# Fitting a minibinder to a polyphosphate kinase-2-related protein

A tyrosine stands on one of the target's helices, with leucines and a lysine close by. Its broad ring can support a hydrophobic side chain, while its hydroxyl can form hydrogen bonds. It belongs to a bacterial polyphosphate kinase-2-related domain-containing protein, which we approach here with a 64-residue minibinder. Every structure and binding effect below is inferred by computation, not observed in an experiment.

Target sequence: MDWREKYGVEPGGKLRLSNYDPSDTGKHKSHEEALPKIKDHVERMAKLQYLLYADGSQALLIVLQGLDAAGKDGTIRHLFSGMNPQGVSVACFKQPTPIEHEHDFLWRIHAHAPAKGGVVIFNRSHYEDVLVVRVHKLVPRDIWSKRYDEINEFEHLLTRDGNVKILKFYLHISPEEQLARFKQRLDDPARNWKISESDYTEREYWPQYVEAYEEALSRTSTKQAPWFVVPSNHKWFRDLVISRIVVDTLDEMGLKLPPTRVDLAQITKKYHAAVADAKNGSFGKGK

Starting binder: GEEEIREELRRRIQETLDQIVELNPDMKFISEVIAEFAKDDDIDVLRQILEQSQQMLEEERAAQ

Structure prediction before any mutation:
Amino acid sequence: MDWREKYGVEPGGKLRLSNYDPSDTGKHKSHEEALPKIKDHVERMAKLQYLLYADGSQALLIVLQGLDAAGKDGTIRHLFSGMNPQGVSVACFKQPTPIEHEHDFLWRIHAHAPAKGGVVIFNRSHYEDVLVVRVHKLVPRDIWSKRYDEINEFEHLLTRDGNVKILKFYLHISPEEQLARFKQRLDDPARNWKISESDYTEREYWPQYVEAYEEALSRTSTKQAPWFVVPSNHKWFRDLVISRIVVDTLDEMGLKLPPTRVDLAQITKKYHAAVADAKNGSFGKGK
Amino acid sequence: GEEEIREELRRRIQETLDQIVELNPDMKFISEVIAEFAKDDDIDVLRQILEQSQQMLEEERAAQ
């Protein structure tokens, strides 16, 4: 079964998030049962990312969207666990700066599109301009309602001219799971400084965000830049779905080395450096 | 033909990689990455991979 079909949003369809179970774990009964497959995906992504970097002619853009506490940071950490840091970066899109406000909504987004050979992960994205902007009415409807077509044209430019593969993941959690995760933050002294009153007041807009996401996913899921609805009440299943889809996409890209770029000594040197960095990171915990 | 040449080059590459891993198991992951590169259909790429893999094997032998 192709998980890109199972979790993918059909182009031209009308999406209803109530038809997607945020607690879905497919055929897997537990994290422990899924763990070997998750590890296999991480190892496979690591090899394929080295191929992408060495190929140098294609790029991967991963867009992460989801309501607060849906797991965007955890997903980024999971994806990075298998990748060469020299070929991967994260772009975080917060409230636009005054300079960014002086330009169209895609100006700051385009600057962060991946270079050939690279992977960029968007932690939030240009989709905020049809999400929070719509929900909180930050611009008139006749402005944001046109953005869906503009987003599609932008993404088509990236895929056609930039040779970018685009994967867009909506991290689908229930309101009950979000609240439970907020409580975990409150009970954790290392994280409770991050909690604000706005985390809870934003929950009042849950129906408006559901409506905004349904329209965004329905109108902007394309063959070239598909959306995926990822069940995210179980963090291990979220990771399993995303890593599977990323691996399958990388496998299909036909990554190759041109004859002028074969340098196994350099690739091996970068691998040893990455291994040394990983040991240093995990070293601090064991002393 | 060319497909037979590719098959022979890939076979020799994999034999070389297996010997590298036998001498140094820590090279298992990077050998698997190199094997992915060897799925290429370009004979010049395959020859370069073989040559460079053989150099890597000699370096591992010298390090023993």
């Amino acid at each position: 079964m192709d998980w890109r079909e199972k979790y993918g949003v059909e182009p031209g369809g009308k999406l209803r998030l109530s038809n997607y179970d945020p607690s879905d774990t497919g055929k897997h009964k537990s994290h422990e049962e899924a763990l070997p497959k998750i590890k296999d995906h991480v190892e496979r992504m690591a090899k394929l990312q080295y191929l992408l970097y060495a190929d140098g002619s294609q790029a991967l853009l991963i867009v992460l969207q989801g309501l607060d506490a849906a797991g965007k940071d955890g997903t980024i950490r999971h994806l990075f666990s298998g990748m060469n840091p020299q070929g991967v970066s994260v772009a975080c899109f917060k409230q636009p700066t005054p300079i960014e406000h002086e330009h169209d909504f895609l100006w700051r987004i385009h600057a962060h599109a991946p270079a050939k050979g690279g992977v960029v992960i968007f932690n939030r994205s240009h989709y905020e301009d049809v999400l929070v902007v719509r929900v909180h009415k930050l611009v008139p409807r006749d402005i944001w309602s046109k953005r869906y077509d503009e987003i599609n044209e932008f993404e088509h430019l990236l895929t056609r001219d930039g040779n970018v593969k685009i994967l867009k993941f909506y991290l689908h959690i229930s309101p009950e799971e979000q609240l439970a995760r907020f409580k975990q933050r409150l009970d954790d002294p290392a994280r409770n400084w991050k909690i604000s009153e706005s985390d809870y007041t934003e929950r009042e807009y849950w129906p408006q965000y559901v409506e905004a996401y349904e329209e965004a996913l329905s109108r902007t899921s394309t063959k070239q830049a598909p959306w995926f609805v990822v069940p995210s009440n179980h963090k291990w299943f979220r990771d399993l779905v995303i890593s599977r889809i990323v691996v399958d996409t990388l496998d299909e890209m036909g990554l190759k080395l041109p004859p002028t770029r074969v340098d196994l000594a350099q690739i091996t040197k970068k691998y040893h450096a990455a291994v040394a960095d990983a040991k240093n990171g995990s070293f601090g915990k064991g002393k | 033909g060319e497909e037979e040449i590719r098959e022979e080059l890939r076979r020799r590459i994999q034999e070389t990689l297996d010997q590298i891993v036998e001498l140094n198991p820590d090279m298992k992951f990077i050998s698997e990455v190199i094997a992915e590169f060897a799925k290429d259909d370009d004979i010049d790429v395959l020859r370069q991979i073989l040559e460079q893999s053989q150099q890597m094997l000699e370096e591992e032998r010298a390090a023993q």

The model cannot place this starting binder on the target with confidence. It serves as the first running best, and each candidate makes a single substitution in the running best of the moment.

## 1. E32Q

With E32Q, in the binder's second helix, the modelled interface deteriorates. Glutamine keeps roughly the shape of glutamate but drops its negative charge, so it can form hydrogen bonds but no salt bridge. Neither version has a dependable pose, which leaves the value of that charge a guess. E32 stays.

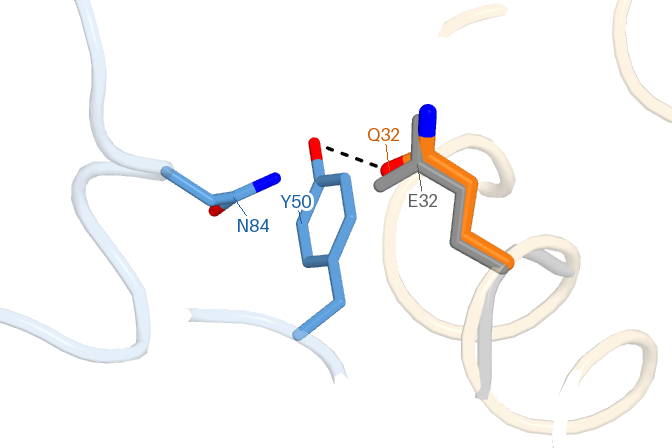
E32Q near target Y50 and N84, with the old binder laid onto the new pose, the old side chain in gray, the new one in orange and target residues in blue. Dashes in these pictures mark polar contacts in a single prediction; the text counts only contacts that most of the models share.

## 2. D40F

D40F, in the loop after the second helix, is expected to give a weaker binder. A small, charged side chain becomes a large aromatic one. Aspartate often steadies turns, and phenylalanine may suit this loop less well, though the placement is too uncertain to tell. The starting design remains the running best.

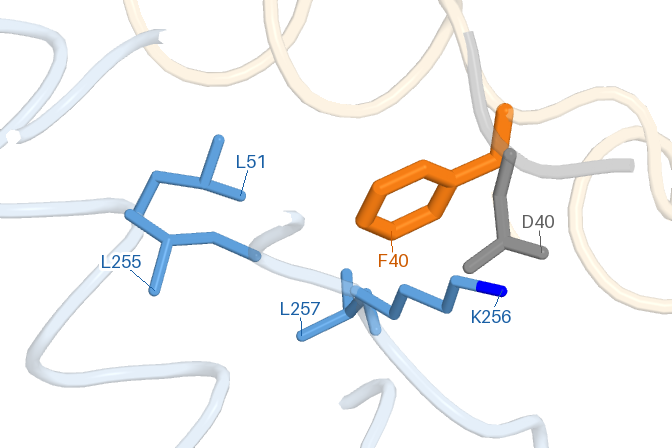
D40F beside target L51, L255, K256 and L257.

## 3. V33Y

Back in the second helix, V33Y is computed to be unfavorable. Tyrosine offers much more surface than valine, but needs room for its ring and a partner or water for its hydroxyl. There are no reliable contacts, before or after, to show whether it finds either. We keep valine.

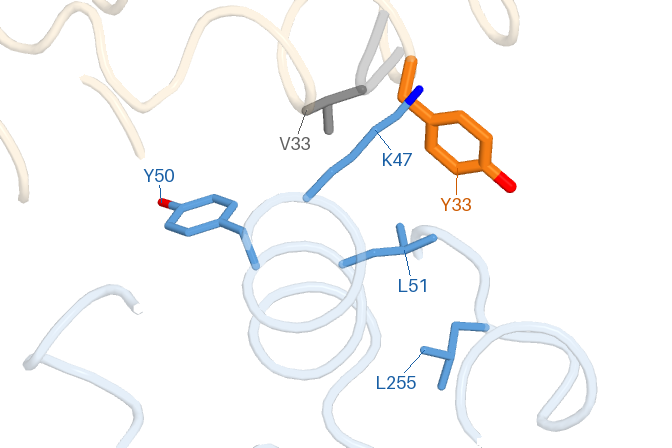
V33Y with target K47, Y50, L51 and L255.

## 4. I30E

The I30E candidate is less likely to bind, by the model. It replaces a hydrophobic side chain in the second helix with a charged one that is costly to bury. That could matter if the position faces a nonpolar surface, but the pose stays unresolved. The substitution is dropped.

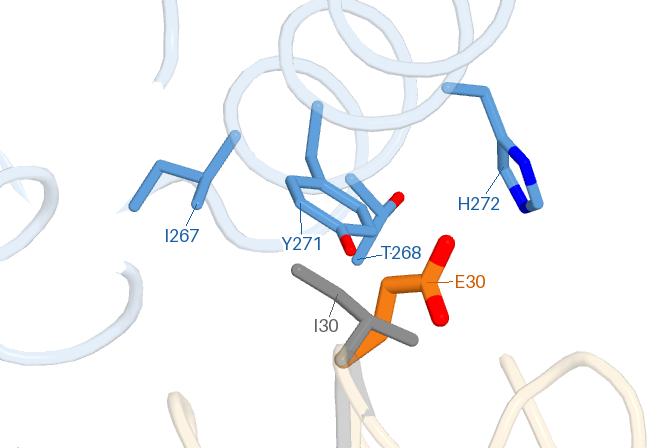
I30E alongside target I267, T268, Y271 and H272.

## 5. F37Q

When F37Q is introduced late in the second helix, the modelled interaction gets weaker. Glutamine is comfortable in helices, yet cannot supply the flat, nonpolar face of phenylalanine. Lost packing is a plausible cause, although neither binder docks convincingly. F37 is retained.

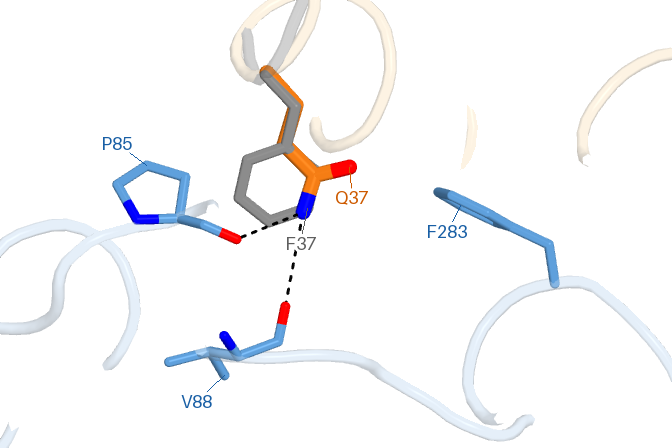
F37Q near target P85, V88 and F283, with the old binder laid onto the new pose.

## 6. I30L

I30L is also computed to be unfavorable. Leucine matches isoleucine in size and hydrophobicity, but branches one carbon farther from the backbone. Since both glutamate and leucine fall short, the position may care about shape as well as polarity. No trustworthy pose is available to check this, and I30 stays.

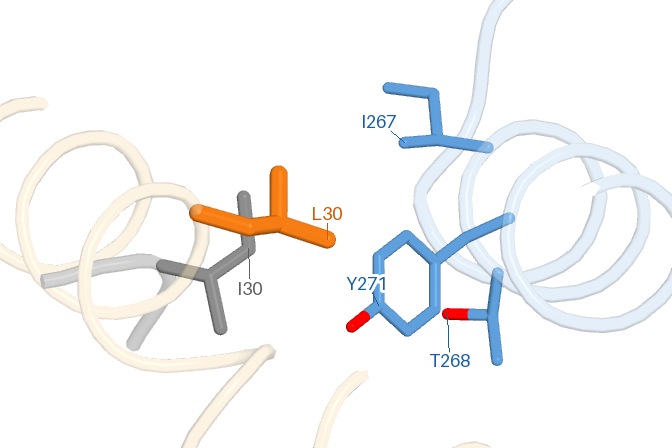
I30L next to target I267, T268 and Y271.

## 7. I34L

One helical turn along, I34L makes the modelled interface deteriorate. The same shift in branching could disturb packing against the target or within the binder itself. With both placements uncertain, we cannot separate these possibilities. The running best is unchanged.

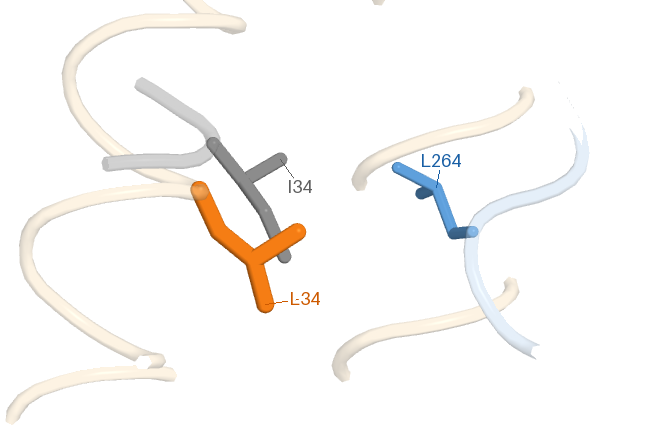
I34L beside target L264.

## 8. Q48I

Q48I, in the third helix, leaves the modelled interaction about the same. It trades an amide that can form hydrogen bonds for a branched hydrocarbon. The binder's position is unsettled either way, so the tie says little about which chemistry belongs here. Glutamine carries forward.

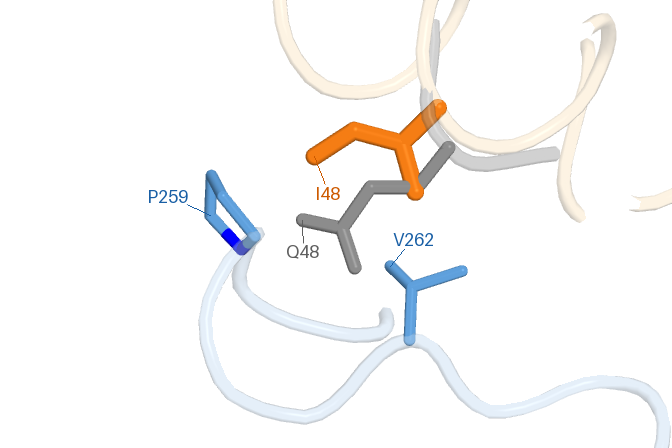
Q48I with target P259 and V262.

## 9. I34Q

With I34Q, the design is expected to be a weaker binder. This time the second-helix isoleucine gives way to a flexible, polar side chain. Taken with I34L, the result suggests a preference for isoleucine's particular hydrophobic shape, though there are no firm contacts to support the idea. We keep I34.

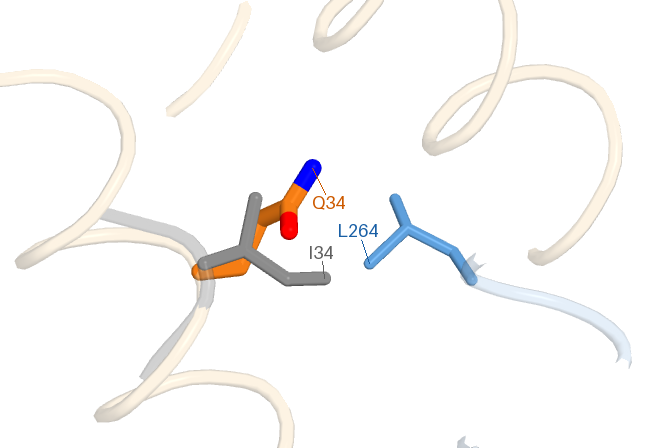
I34Q near target L264.

## 10. D42E

D42E, in the loop before the third helix, leaves the design less likely to bind, by the model. The charge is preserved but sits one carbon farther out. A shorter side chain may suit the loop better; the uncertain poses offer no explanation of their own. The substitution is set aside.

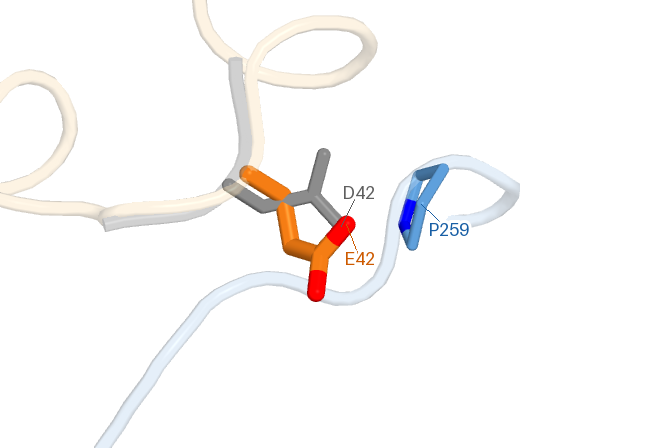
D42E next to target P259.

## 11. F37L

The modelled interaction gets weaker with F37L. Unlike glutamine, leucine keeps this second-helix position hydrophobic, but it too removes the ring. Phenylalanine's size or flatness may therefore matter, an inference made without a secure pose for either version. F37 stays.

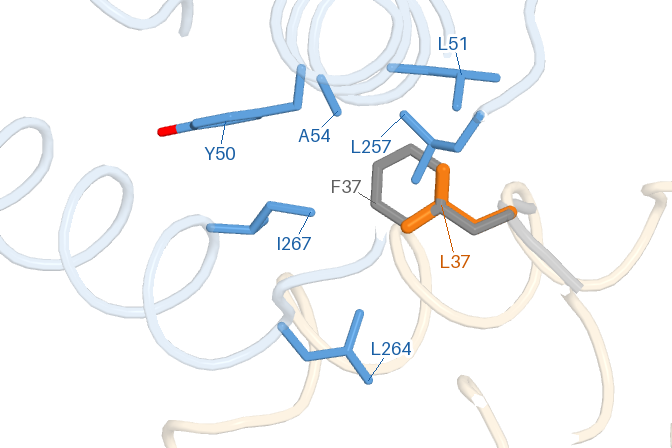
F37L among target Y50, L51, A54, L257, L264 and I267.

## 12. V33W

V33W is computed to be unfavorable. Tryptophan is bulkier still than the tyrosine tried at this helical position, and it likewise yields no dependable placement. Both results fit a spot with little room for an aromatic ring, without proving it. The starting design is still the running best.

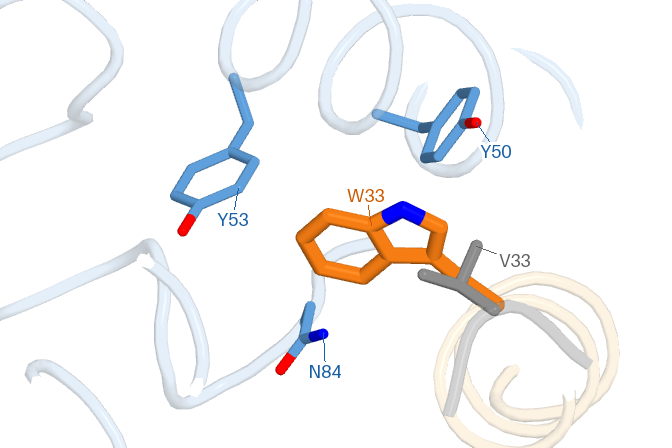
V33W near target Y50, Y53 and N84, with the old binder laid onto the new pose.

## 13. D40N

With D40N, the modelled interface improves greatly. The aspartate version has no reliable pose, whereas the new loop asparagine forms a hydrogen bond to the backbone of target L257.

Asparagine is almost the same size as aspartate, but it is neutral and can donate hydrogen bonds as well as accept them. That suits an exposed stretch of target backbone. Removing the charge seems insufficient by itself, since D40F does that too and fares worse. The likelier explanation is that a compact, neutral, polar group fits here and helps settle the binder. This candidate becomes the running best.

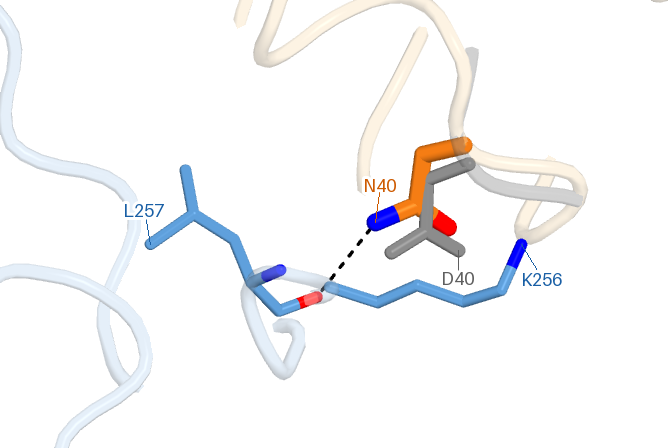
D40N beside target K256 and L257.

## 14. D42N

Adding D42N to the N40 design makes the modelled interaction stronger. Both aspartate and asparagine only graze target P259, so the contacts do not explain the gain. Asparagine keeps the short reach while shedding a charge, which might help in a loop that also holds binder D41. That reading fits the poorer result for the longer, still charged D42E, although that was tested before D40N. N42 joins the running best.

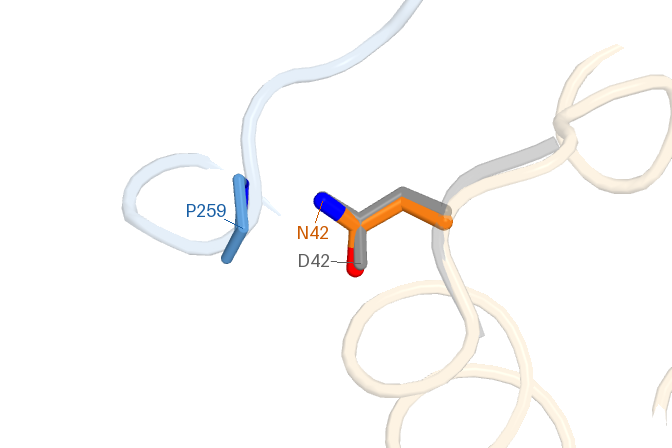
D42N next to target P259.

## The resulting design

The best design overall carries D40N and D42N. It is expected to be a far stronger binder than the start, and the model now places it with confidence.

Final binder: GEEEIREELRRRIQETLDQIVELNPDMKFISEVIAEFAKNDNIDVLRQILEQSQQMLEEERAAQ

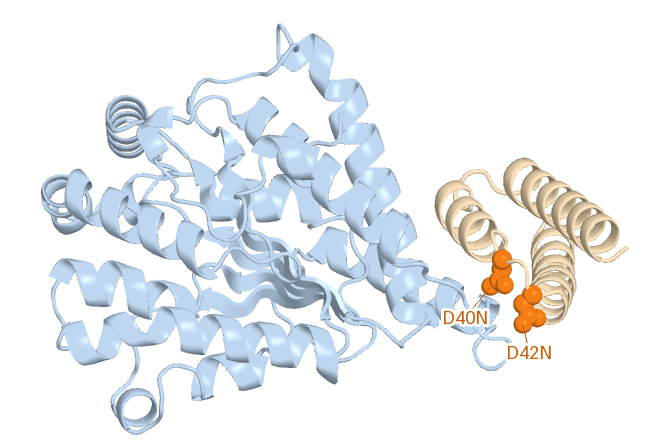
The whole final complex, with the target in pale blue, the binder in pale orange and the side chains that differ from the start as orange spheres.

## What this target wants

The predictions favor a hydrophobic face on the binder's second helix. Binder F29 lies against target A46, K47, Y50 and Y271, while V33 meets target K47 and Y50. Binder F37 nestles among target Y50, L51, A54, L257, L264 and I267. Binder I30 rests on target I267, T268 and Y271, and I34 on target L264.

This arrangement suggests keeping aromatic rings at 29 and 37, a small hydrophobic residue at 33, and isoleucine at 30 and 34. Position 29 was never varied. At the others, the model disfavors large rings at 33 and leucine or the polar replacements tried at 30, 34 and 37, though all those comparisons predate a confident pose.

Acidic side chains appear useful where they meet a positive partner: binder E32 forms a salt bridge with target K47, and binder E36 with target R44. The match is imperfect, since E36 also lies near target D251, and binder K39 near target R44. Neither like-charge pairing was tested.

From the third helix, binder V45, Q48, Q52 and M56 together cover target P259, V262 and L264. The glutamines also form hydrogen bonds to the target backbone, Q48 at P259 and Q52 at V262 and L264. Hydrophobic side chains mixed with amides seem to suit this stretch.

The clearest computed preference is in the binder's connecting loop, where K39 makes a backbone hydrogen bond with target K256 and N40 engages the backbone of target L257. Here the predictions favor short, neutral amides at 40 and 42, and argue against an acid at either position or a bulky ring at 40.